Point mutations in a minibinder against an aphid DUF659 protein

The target is a DUF659 domain-containing protein from Aphidinae, possibly just one domain of it.

Target sequence: MIHVTCLAHGMHRIAEEIRRHFPNVDKLISRVKQVFLKAPSRTILFKTEAPVIPLPPEPILTRWGTWLQAASYYCQYFKEIYKVLQLLDSNDAVSIREAKIIVTDRSVEMKT

Starting binder sequence: GSSEDVEAIKEAAKAALRLLKELLEESGNDEEAEKIIEEAQSAFEEIIEEFSEEGPSDIRADIKAAVKLLERFMRVVEKIERRR

A model of the two together, with the target as the first chain:
């Protein structure tokens, strides 16, 4: 019995379900991608401030494996992403403003 | 705080396990499928416990949890494919 197609479909369903429980991660990946997309001055700043890490990946949303690669990148290089984002001006783009909110926890801050 | 992040991680793991069980039942539930489900459940419980002991939550905790859940799920799938 061939179940490769059923397994691939089931994999996609499960990965999507996990993603749905972490919408702020999904949003971070999307917003940071937009910050550096076709933005030479921001790309130069990134390479100056974080020269040893690659630029943020551009995942293909229809393939959850590339989403996992992108999330892993942010897990590994969070400090560098945070640093670069803090150097950008929130008034220059909505993507910058939203990315900075996400990495500073303002949208998810809780009083305890 | 950390309790809200733990609940989100628990719900993600529970939903993922439910869908995994459905997938394996559709593919013919057997002893191998049961072992795979047990390993996935054990791995997810370890992840839940890890984040239950952390301090205040932030986006970094969410990223770590999502990555760990997906990576463990990837290992489960690889076991299924390699046993064929």
């Amino acid at each position: 019995m061939i179940h490769v197609t059923c397994l691939a479909h089931g994999m996609h369903r499960i990965a999507e379900e996990i993603r749905r429980h972490f919408p702020n991660v999904d949003k971070l990946i999307s917003r940071v991608k937009q910050v550096f997309l076709k933005a030479p001055s921001r790309t130069i700043l990134f390479k100056t401030e974080a020269p040893v890490i690659p630029l943020p990946p551009e995942p293909i949303l229809t393939r959850w494996g590339t989403w996992l690669q992108a999330a892993s990148y942010y897990c590994q290089y969070f400090k560098e992403i945070y640093k670069v984002l803090q150097l950008l001006d929130s008034n220059d783009a909505v993507s910058i403003r939203e990315a900075k909110i996400i990495v500073t926890d303002r949208s998810v801050e809780m009083k305890t | 705080g950390s309790s809200e992040d733990v609940e989100a991680i628990k719900e993600a793991a529970k939903a993922a396990l439910r869908l995994l069980k459905e997938l394996l039942e559709e593919s013919g539930n057997d002893e191998e499928a049961e072992k795979i489900i047990e390993e996935a459940q054990s791995a997810f419980e370890e992840i839940i416990e890890e984040f239950s002991e952390e301090g205040p939550s932030d986006i970094r905790a969410d990223i770590k949890a999502a990555v760990k859940l997906l990576e463990r799920f990837m290992r489960v799938v690889e076991k299924i494919e390699r046993r064929r």

Every structure and binding outcome described here is computed; none has been measured.

1. Ile59Trp sharply reduces predicted binding relative to the starting design, the first incumbent. Ile59, on the binder's third helix, nestles among target Asn24, Val25, Phe78, Ile102 and Val103. Tryptophan keeps these neighbours, reaches Leu28 and Arg106, and hydrogen-bonds to the target backbone. Nearby, binder Arg60 loses target Phe78, and binder Asp62 trades a hydrogen bond with Asn24 for a salt bridge with Arg106. The large ring may disturb the local fit, and its added contacts bring no net benefit.

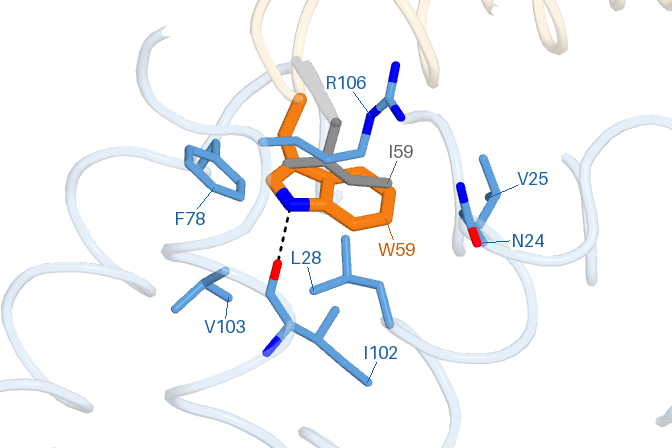
Ile59Trp beside target Asn24, Val25, Phe78, Ile102 and Arg106, with the old side chain gray, the new one orange and target residues blue. Here and below, any dashes link polar atoms that lie close in one sampled model; the text counts only contacts that most of the models share.

2. With Leu69Ala/Met74Arg, both in the third helix, computed binding goes down steeply. Leu69 covers target Ile18 and Phe22, whereas alanine only grazes Ile18. Arg74 keeps methionine's contact with target Trp64 and adds Leu68, but brings a charge to an oily surface. Either the lost packing or the new charge could be responsible.

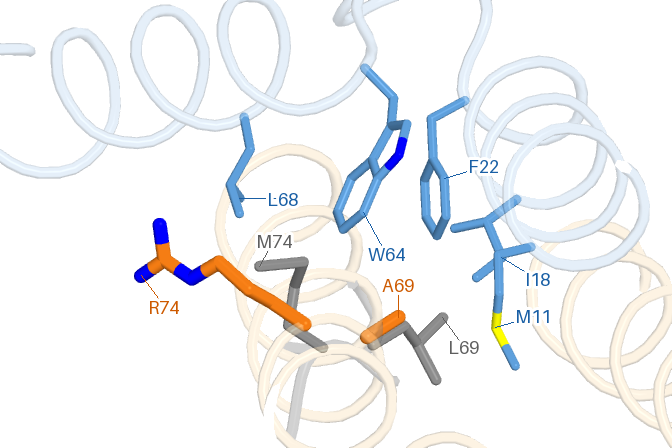
Leu69Ala and Met74Arg with target Ile18, Phe22, Trp64 and Leu68.

3. Val67Ile/Leu70Lys comes out far behind in the prediction. In the incumbent, Val67 rests on target Leu68 and Ala71, while Leu70 sits among target Ala15, Ile18, Trp64, Trp67 and Leu68. The mutant cannot be placed reliably, so its contacts are unknown. Burying lysine in such a hydrophobic patch is the likelier problem, though the bulkier Ile67 may contribute.

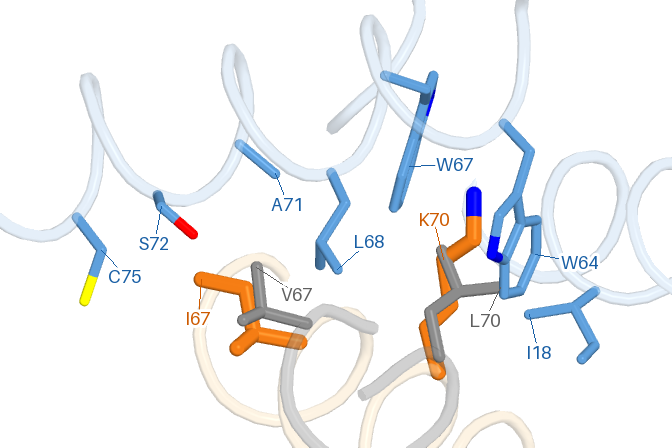
Val67Ile and Leu70Lys near target Ile18, Trp64, Trp67, Leu68 and Ala71.

4. Predicted affinity is much lower for Ala16Glu/Asp62Ser. Ala16, on the binder's first helix, lies against target Ile18, and Asp62 hydrogen-bonds to target Asn24. No dependable binding arrangement emerges for the mutant. Glutamate brings size and charge to a nonpolar contact, and serine may be too short to keep the hydrogen bond; their effects cannot be separated here.

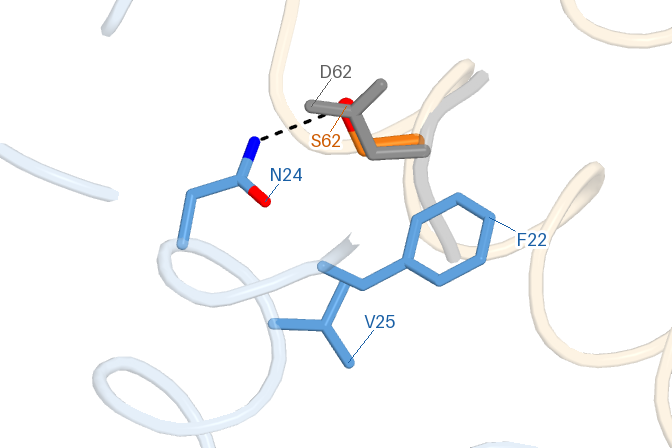
Asp62Ser beside target Phe22, Asn24 and Val25.

5. Leu69Tyr/Phe73Met causes a large drop in computed binding. Tyr69 still meets target Ile18 and Phe22, and Met73 adds Ala15 and Trp64 to phenylalanine's partners, Met11 and Ile14. However, the binder shifts. Its first helix picks up other contacts while its Ile9, Ala12 and Ala15 lose target Phe22, His21 and Glu17, respectively. One reading is that the new side chains fit only by displacing the rest of the interface.

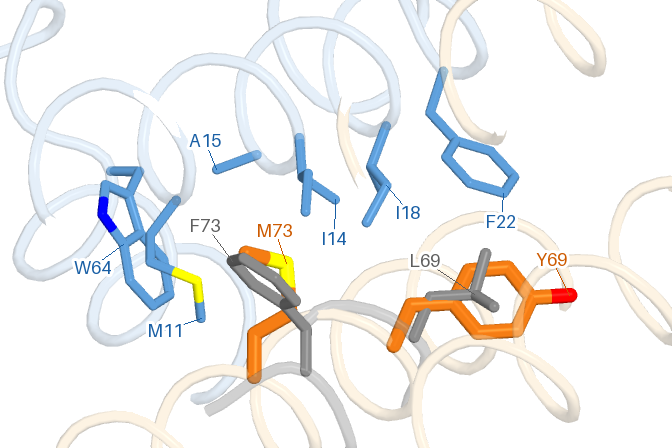
Leu69Tyr and Phe73Met with target Met11, Ile14, Ile18, Phe22 and Trp64.

6. For Ala8Val/Leu20Arg, both in the first helix, predicted binding is greatly reduced. Ala8 only brushes target His21, but Leu20 lies against target Ile14. The model finds no convincing placement for the mutant. Replacing that hydrophobic contact with a charged side chain seems the more probable cause, although valine is not tested alone.

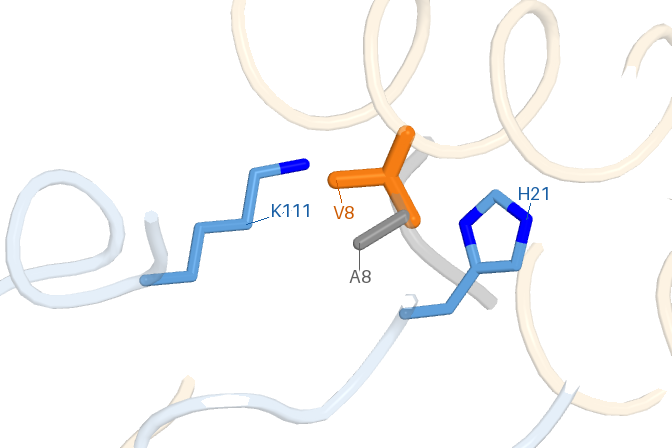
Ala8Val near target His21 and Lys111.

7. Ala15Gly improves predicted binding, and this mutant becomes the incumbent. The binder's Ala15 presses its methyl group against target Glu17, while glycine hardly reaches that residue. Removing the methyl might relieve crowding between the helices. Glycine usually destabilizes a helix, however, and the contacts alone do not explain the gain.

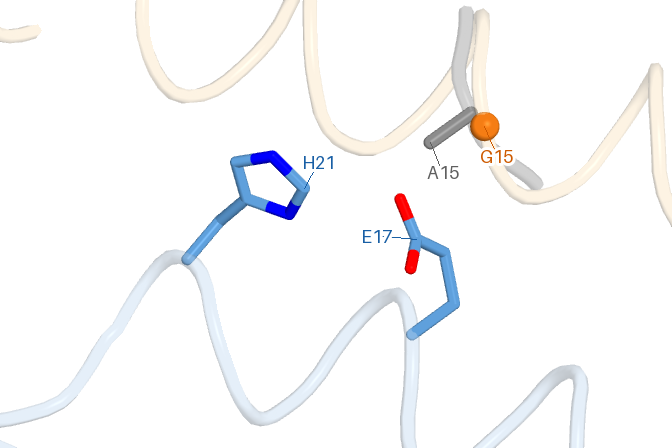
Ala15Gly facing target Glu17 and His21.

8. Phe73His leaves predicted binding essentially unchanged from the Gly15 incumbent, which stays. In that design, Phe73 contacts just target Ile14. Histidine also reaches target Met11, Ala15 and Trp64, and hydrogen-bonds to the Met11 backbone. The cost of taking a polar ring out of water may cancel these gains.

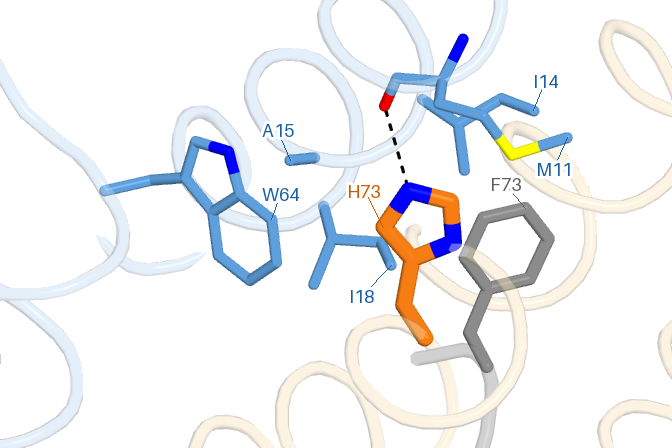
Phe73His among target Met11, Ile14, Ala15 and Trp64.

9. Computed binding falls a long way with Gly15Tyr/Ile59Asn. Gly15 leaves almost nothing between the binder backbone and target Glu17, and Ile59 fits against target Asn24, Val25, Phe78 and Ile102. The mutant's position on the target is uncertain. Both mutations are suspect: tyrosine adds bulk where trimming helped, and asparagine puts a polar amide in a largely hydrophobic pocket.

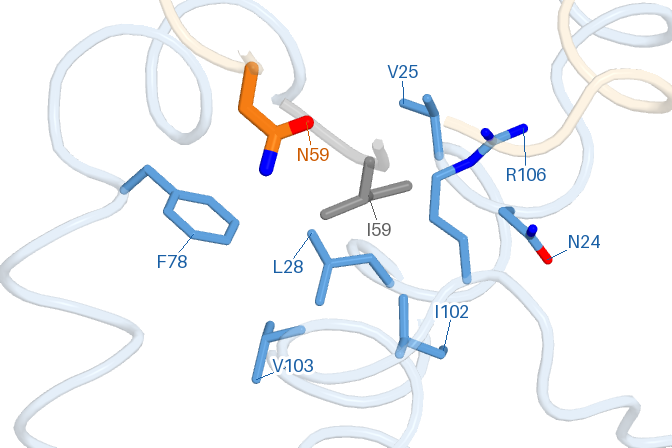
Ile59Asn, laid onto the earlier design's pose, with target Asn24, Val25, Phe78 and Ile102.

10. Glu11Val makes no real difference to predicted affinity and is not kept. Glu11, on the first helix, skims target Glu17 and His21. Valine makes firmer contact with His21 and removes a negative charge near Glu17, but this peripheral gain is apparently too small to matter.

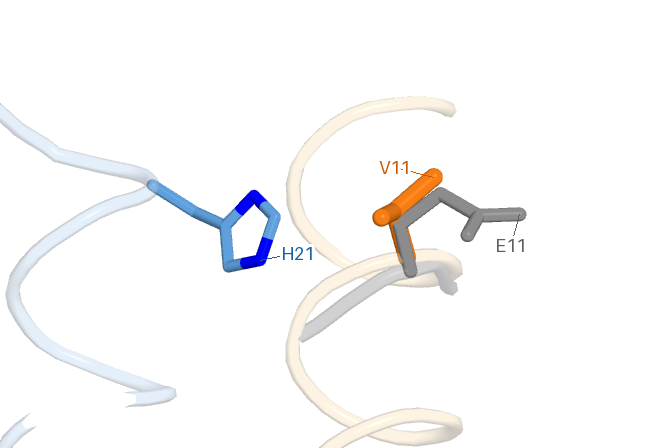
Glu11Val next to target His21.

11. Ala16Val/Asp58Glu comes out behind the incumbent in the prediction. Val16 touches target Ile14 as well as alanine's partner, Ile18. In the loop before the third helix, Asp58 grazes target Arg106, whereas Glu58 grazes target Asp105. Branched valine may crowd the interface, or glutamate may be repelled by its acidic neighbour.

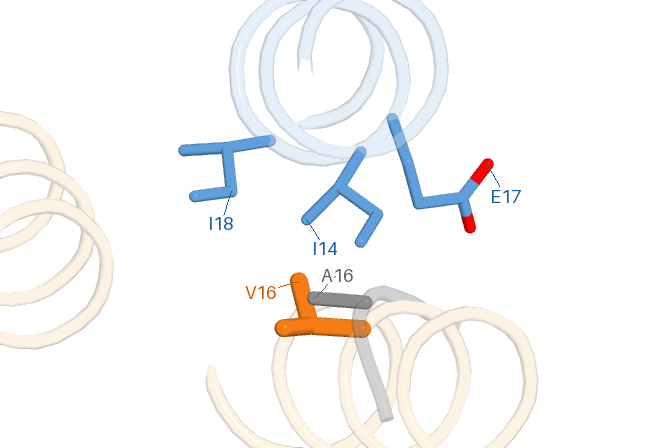
Ala16Val against target Ile14, Glu17 and Ile18.

12. With Leu23Ile/Glu71Leu, computed binding stays about level, and neither mutation is kept. Leu23, on the first helix, contacts target Leu7 and Gly10; isoleucine keeps Gly10 and exchanges Leu7 for Ile14. Leu71 makes less contact with target Leu68 than glutamate does. One hydrophobic contact may simply stand in for another at position 23.

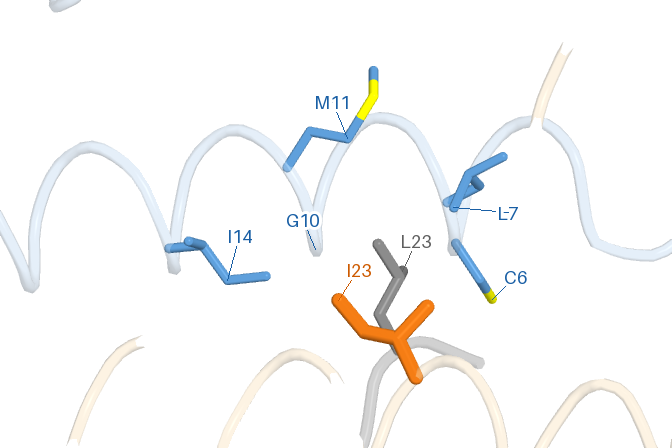
Leu23Ile near target Leu7, Gly10 and Ile14.

13. Predicted binding is much the same for Arg18Tyr/Ile80Phe, so the incumbent holds. Binder Arg18 has only a glancing contact with target Glu17, and Ile80, near the end of the third helix, rests on target Leu7. Neither aromatic replacement stays in contact with the target, which suggests that these edge positions contribute little.

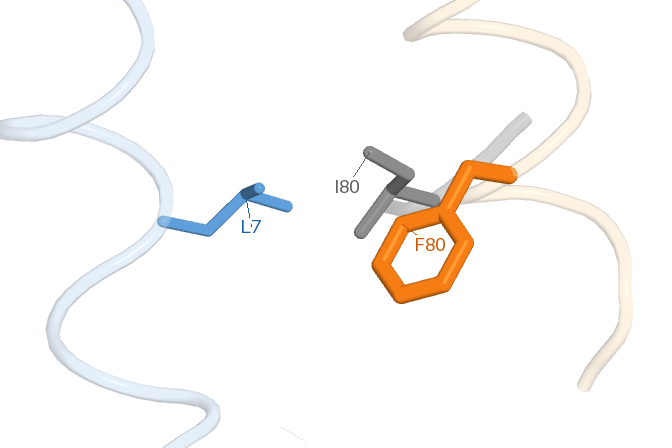
Ile80Phe near target Leu7.

14. Phe73Glu lowers predicted affinity. Glutamate keeps phenylalanine's contact with target Ile14 and adds Met11 and Trp64, yet these nonpolar neighbours offer its carboxylate no counter-charge. Since mostly neutral histidine is tolerated here, partial burial of a full charge is the likely penalty.

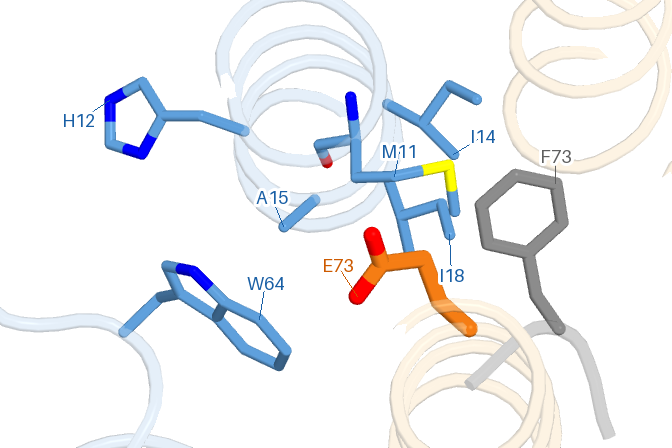
Phe73Glu among target Met11, Ile14 and Trp64.

15. Ala16Lys sends computed binding far down. Alanine fits against target Ile18, while the lysine mutant yields no trustworthy complex. This single mutation shows that a change at position 16 is enough to do the damage. Together with the glutamate and valine double mutants, it suggests there is little room for a larger side chain.

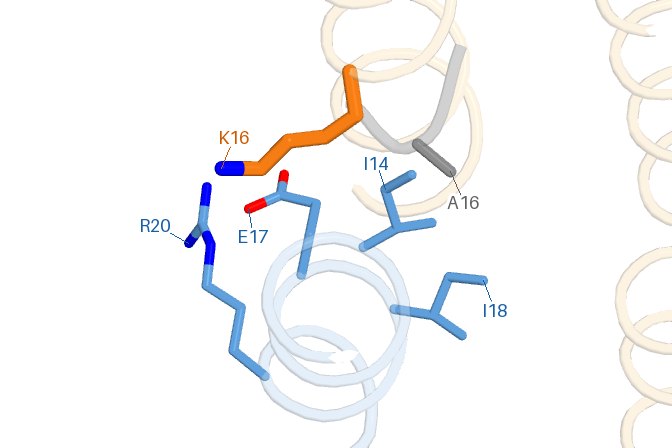
Ala16Lys, laid onto the earlier design's pose, near target Ile14, Glu17, Ile18 and Arg20.

16. Under Glu71Ala, predicted binding is effectively unchanged, and the incumbent remains. Glu71 leans on target Leu68, which alanine scarcely reaches, while elsewhere binder Ser27 gains a contact with target Ile2. As with the earlier leucine, loosening the Leu68 contact seems to cost little.

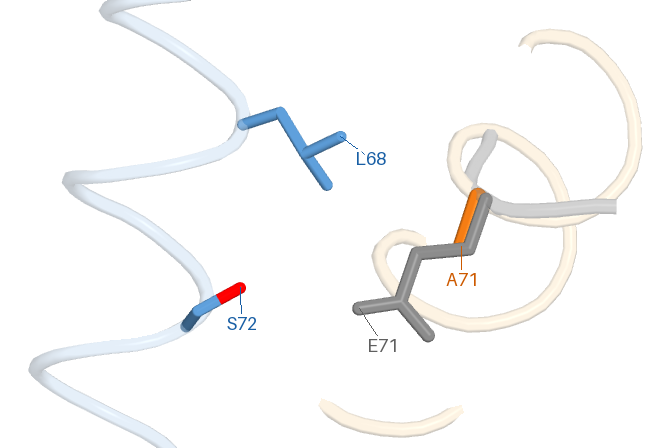
Glu71Ala beside target Leu68 and Ser72.

17. Predicted affinity is higher with Glu11Arg/Phe73Ile, and this mutant takes over as the incumbent, retaining Gly15. Arg11 settles against target His21, which glutamate only skims. Ile73 contacts target Met11 as well as Ile14, and binder Ala12 regains target Phe22. Arginine may suit the nearby target Glu17 electrostatically, though no salt bridge is seen, and compact isoleucine may fit the hydrophobic surface better. Neither mutation is tested alone, so the credit belongs to the pair.

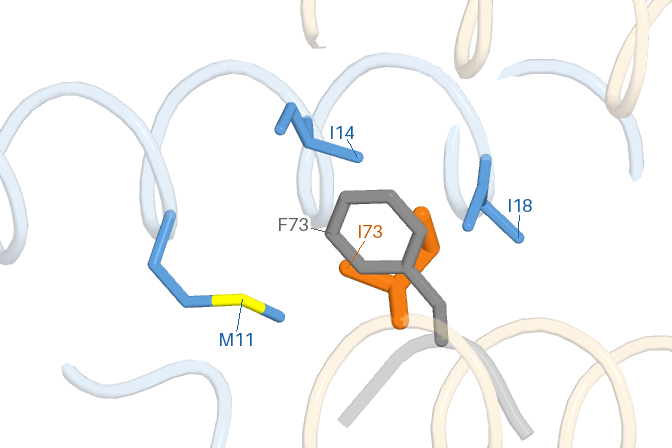
Phe73Ile with target Met11, Ile14 and Ile18.

18. Ala8Gln/Leu70Ile comes out even with the new incumbent in the prediction and is not adopted. Where Ala8 just brushes target His21, glutamine hydrogen-bonds to its backbone and contacts Phe22. Ile70 keeps leucine's partners, target Ala15, Ile18, Trp67 and Leu68, and adds Trp64. Binder Arg11 loses His21, however, and binder Met74 exchanges target Leu68 for Met11, so gains and losses may balance.

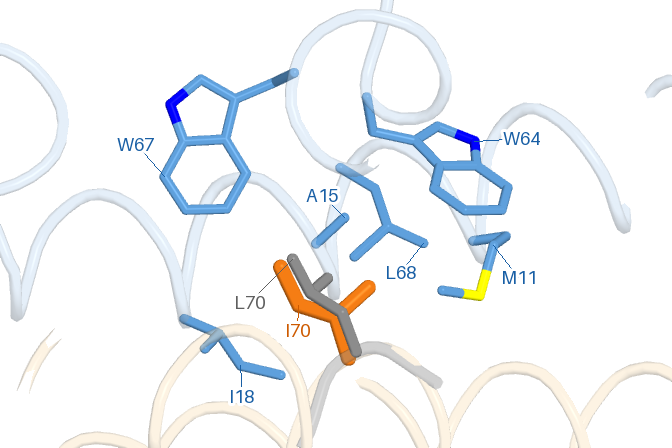
Leu70Ile among target Ala15, Ile18, Trp64, Trp67 and Leu68.

The best design overall is mutant 17, which carries Glu11Arg/Ala15Gly/Phe73Ile. It comes out ahead of the starting design in the prediction, and its interface is modelled with confidence.

Final binder sequence: GSSEDVEAIKRAAKGALRLLKELLEESGNDEEAEKIIEEAQSAFEEIIEEFSEEGPSDIRADIKAAVKLLERIMRVVEKIERRR

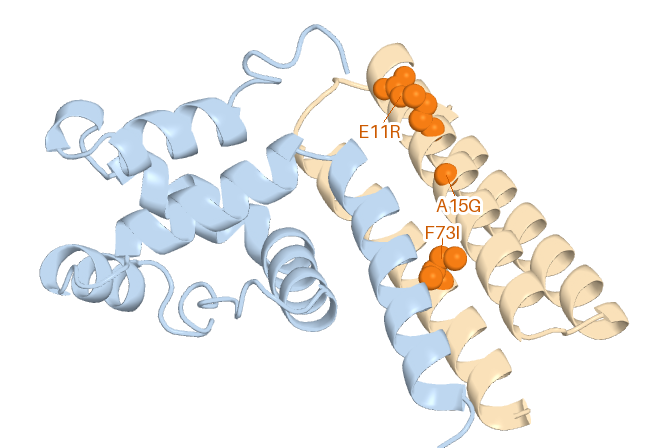
The final complex, with the target pale blue, the binder pale orange and the side chains that differ from the start shown as orange spheres.

The predictions favor two binder helices laid closely over a mostly hydrophobic target surface. On the third helix, Ile59 and Ile63 cover the region around target Val25, Tyr74 and Phe78, Val67 meets Leu68 and Ala71, and Leu69 covers Ile18 and Phe22. Leu70 sits by target Ile18 and Trp67, Ile73 by Met11 and Ile14, and Met74 by Trp64. Medium-sized nonpolar side chains appear to suit these positions, with some latitude for isoleucine at 70 and histidine at 73.

On the first helix, the predictions favor very small residues at 15 and 16, opposite target Glu17 and Ile18, with leucines at 19, 20 and 23 along the same target helix. Charge is accommodated at the rim. There, binder Arg11 meets target His21, binder Glu22 pairs with target Arg13, and binder Asp5 and Asp62 pair with target Arg106, although the value of these salt bridges is not tested separately. Binder positions 18, 71 and 80 look permissive.

The clearest things to avoid, each computed to be harmful on its own, are tryptophan at 59, lysine at 16 and glutamate at 73. Double mutants also caution against charge at 20, 70 and 74, bulk at 15, and a much smaller or larger residue at 69. Extra contacts alone are a poor guide: the predictions favor side chains that match the space available and keep charges off the hydrophobic surface.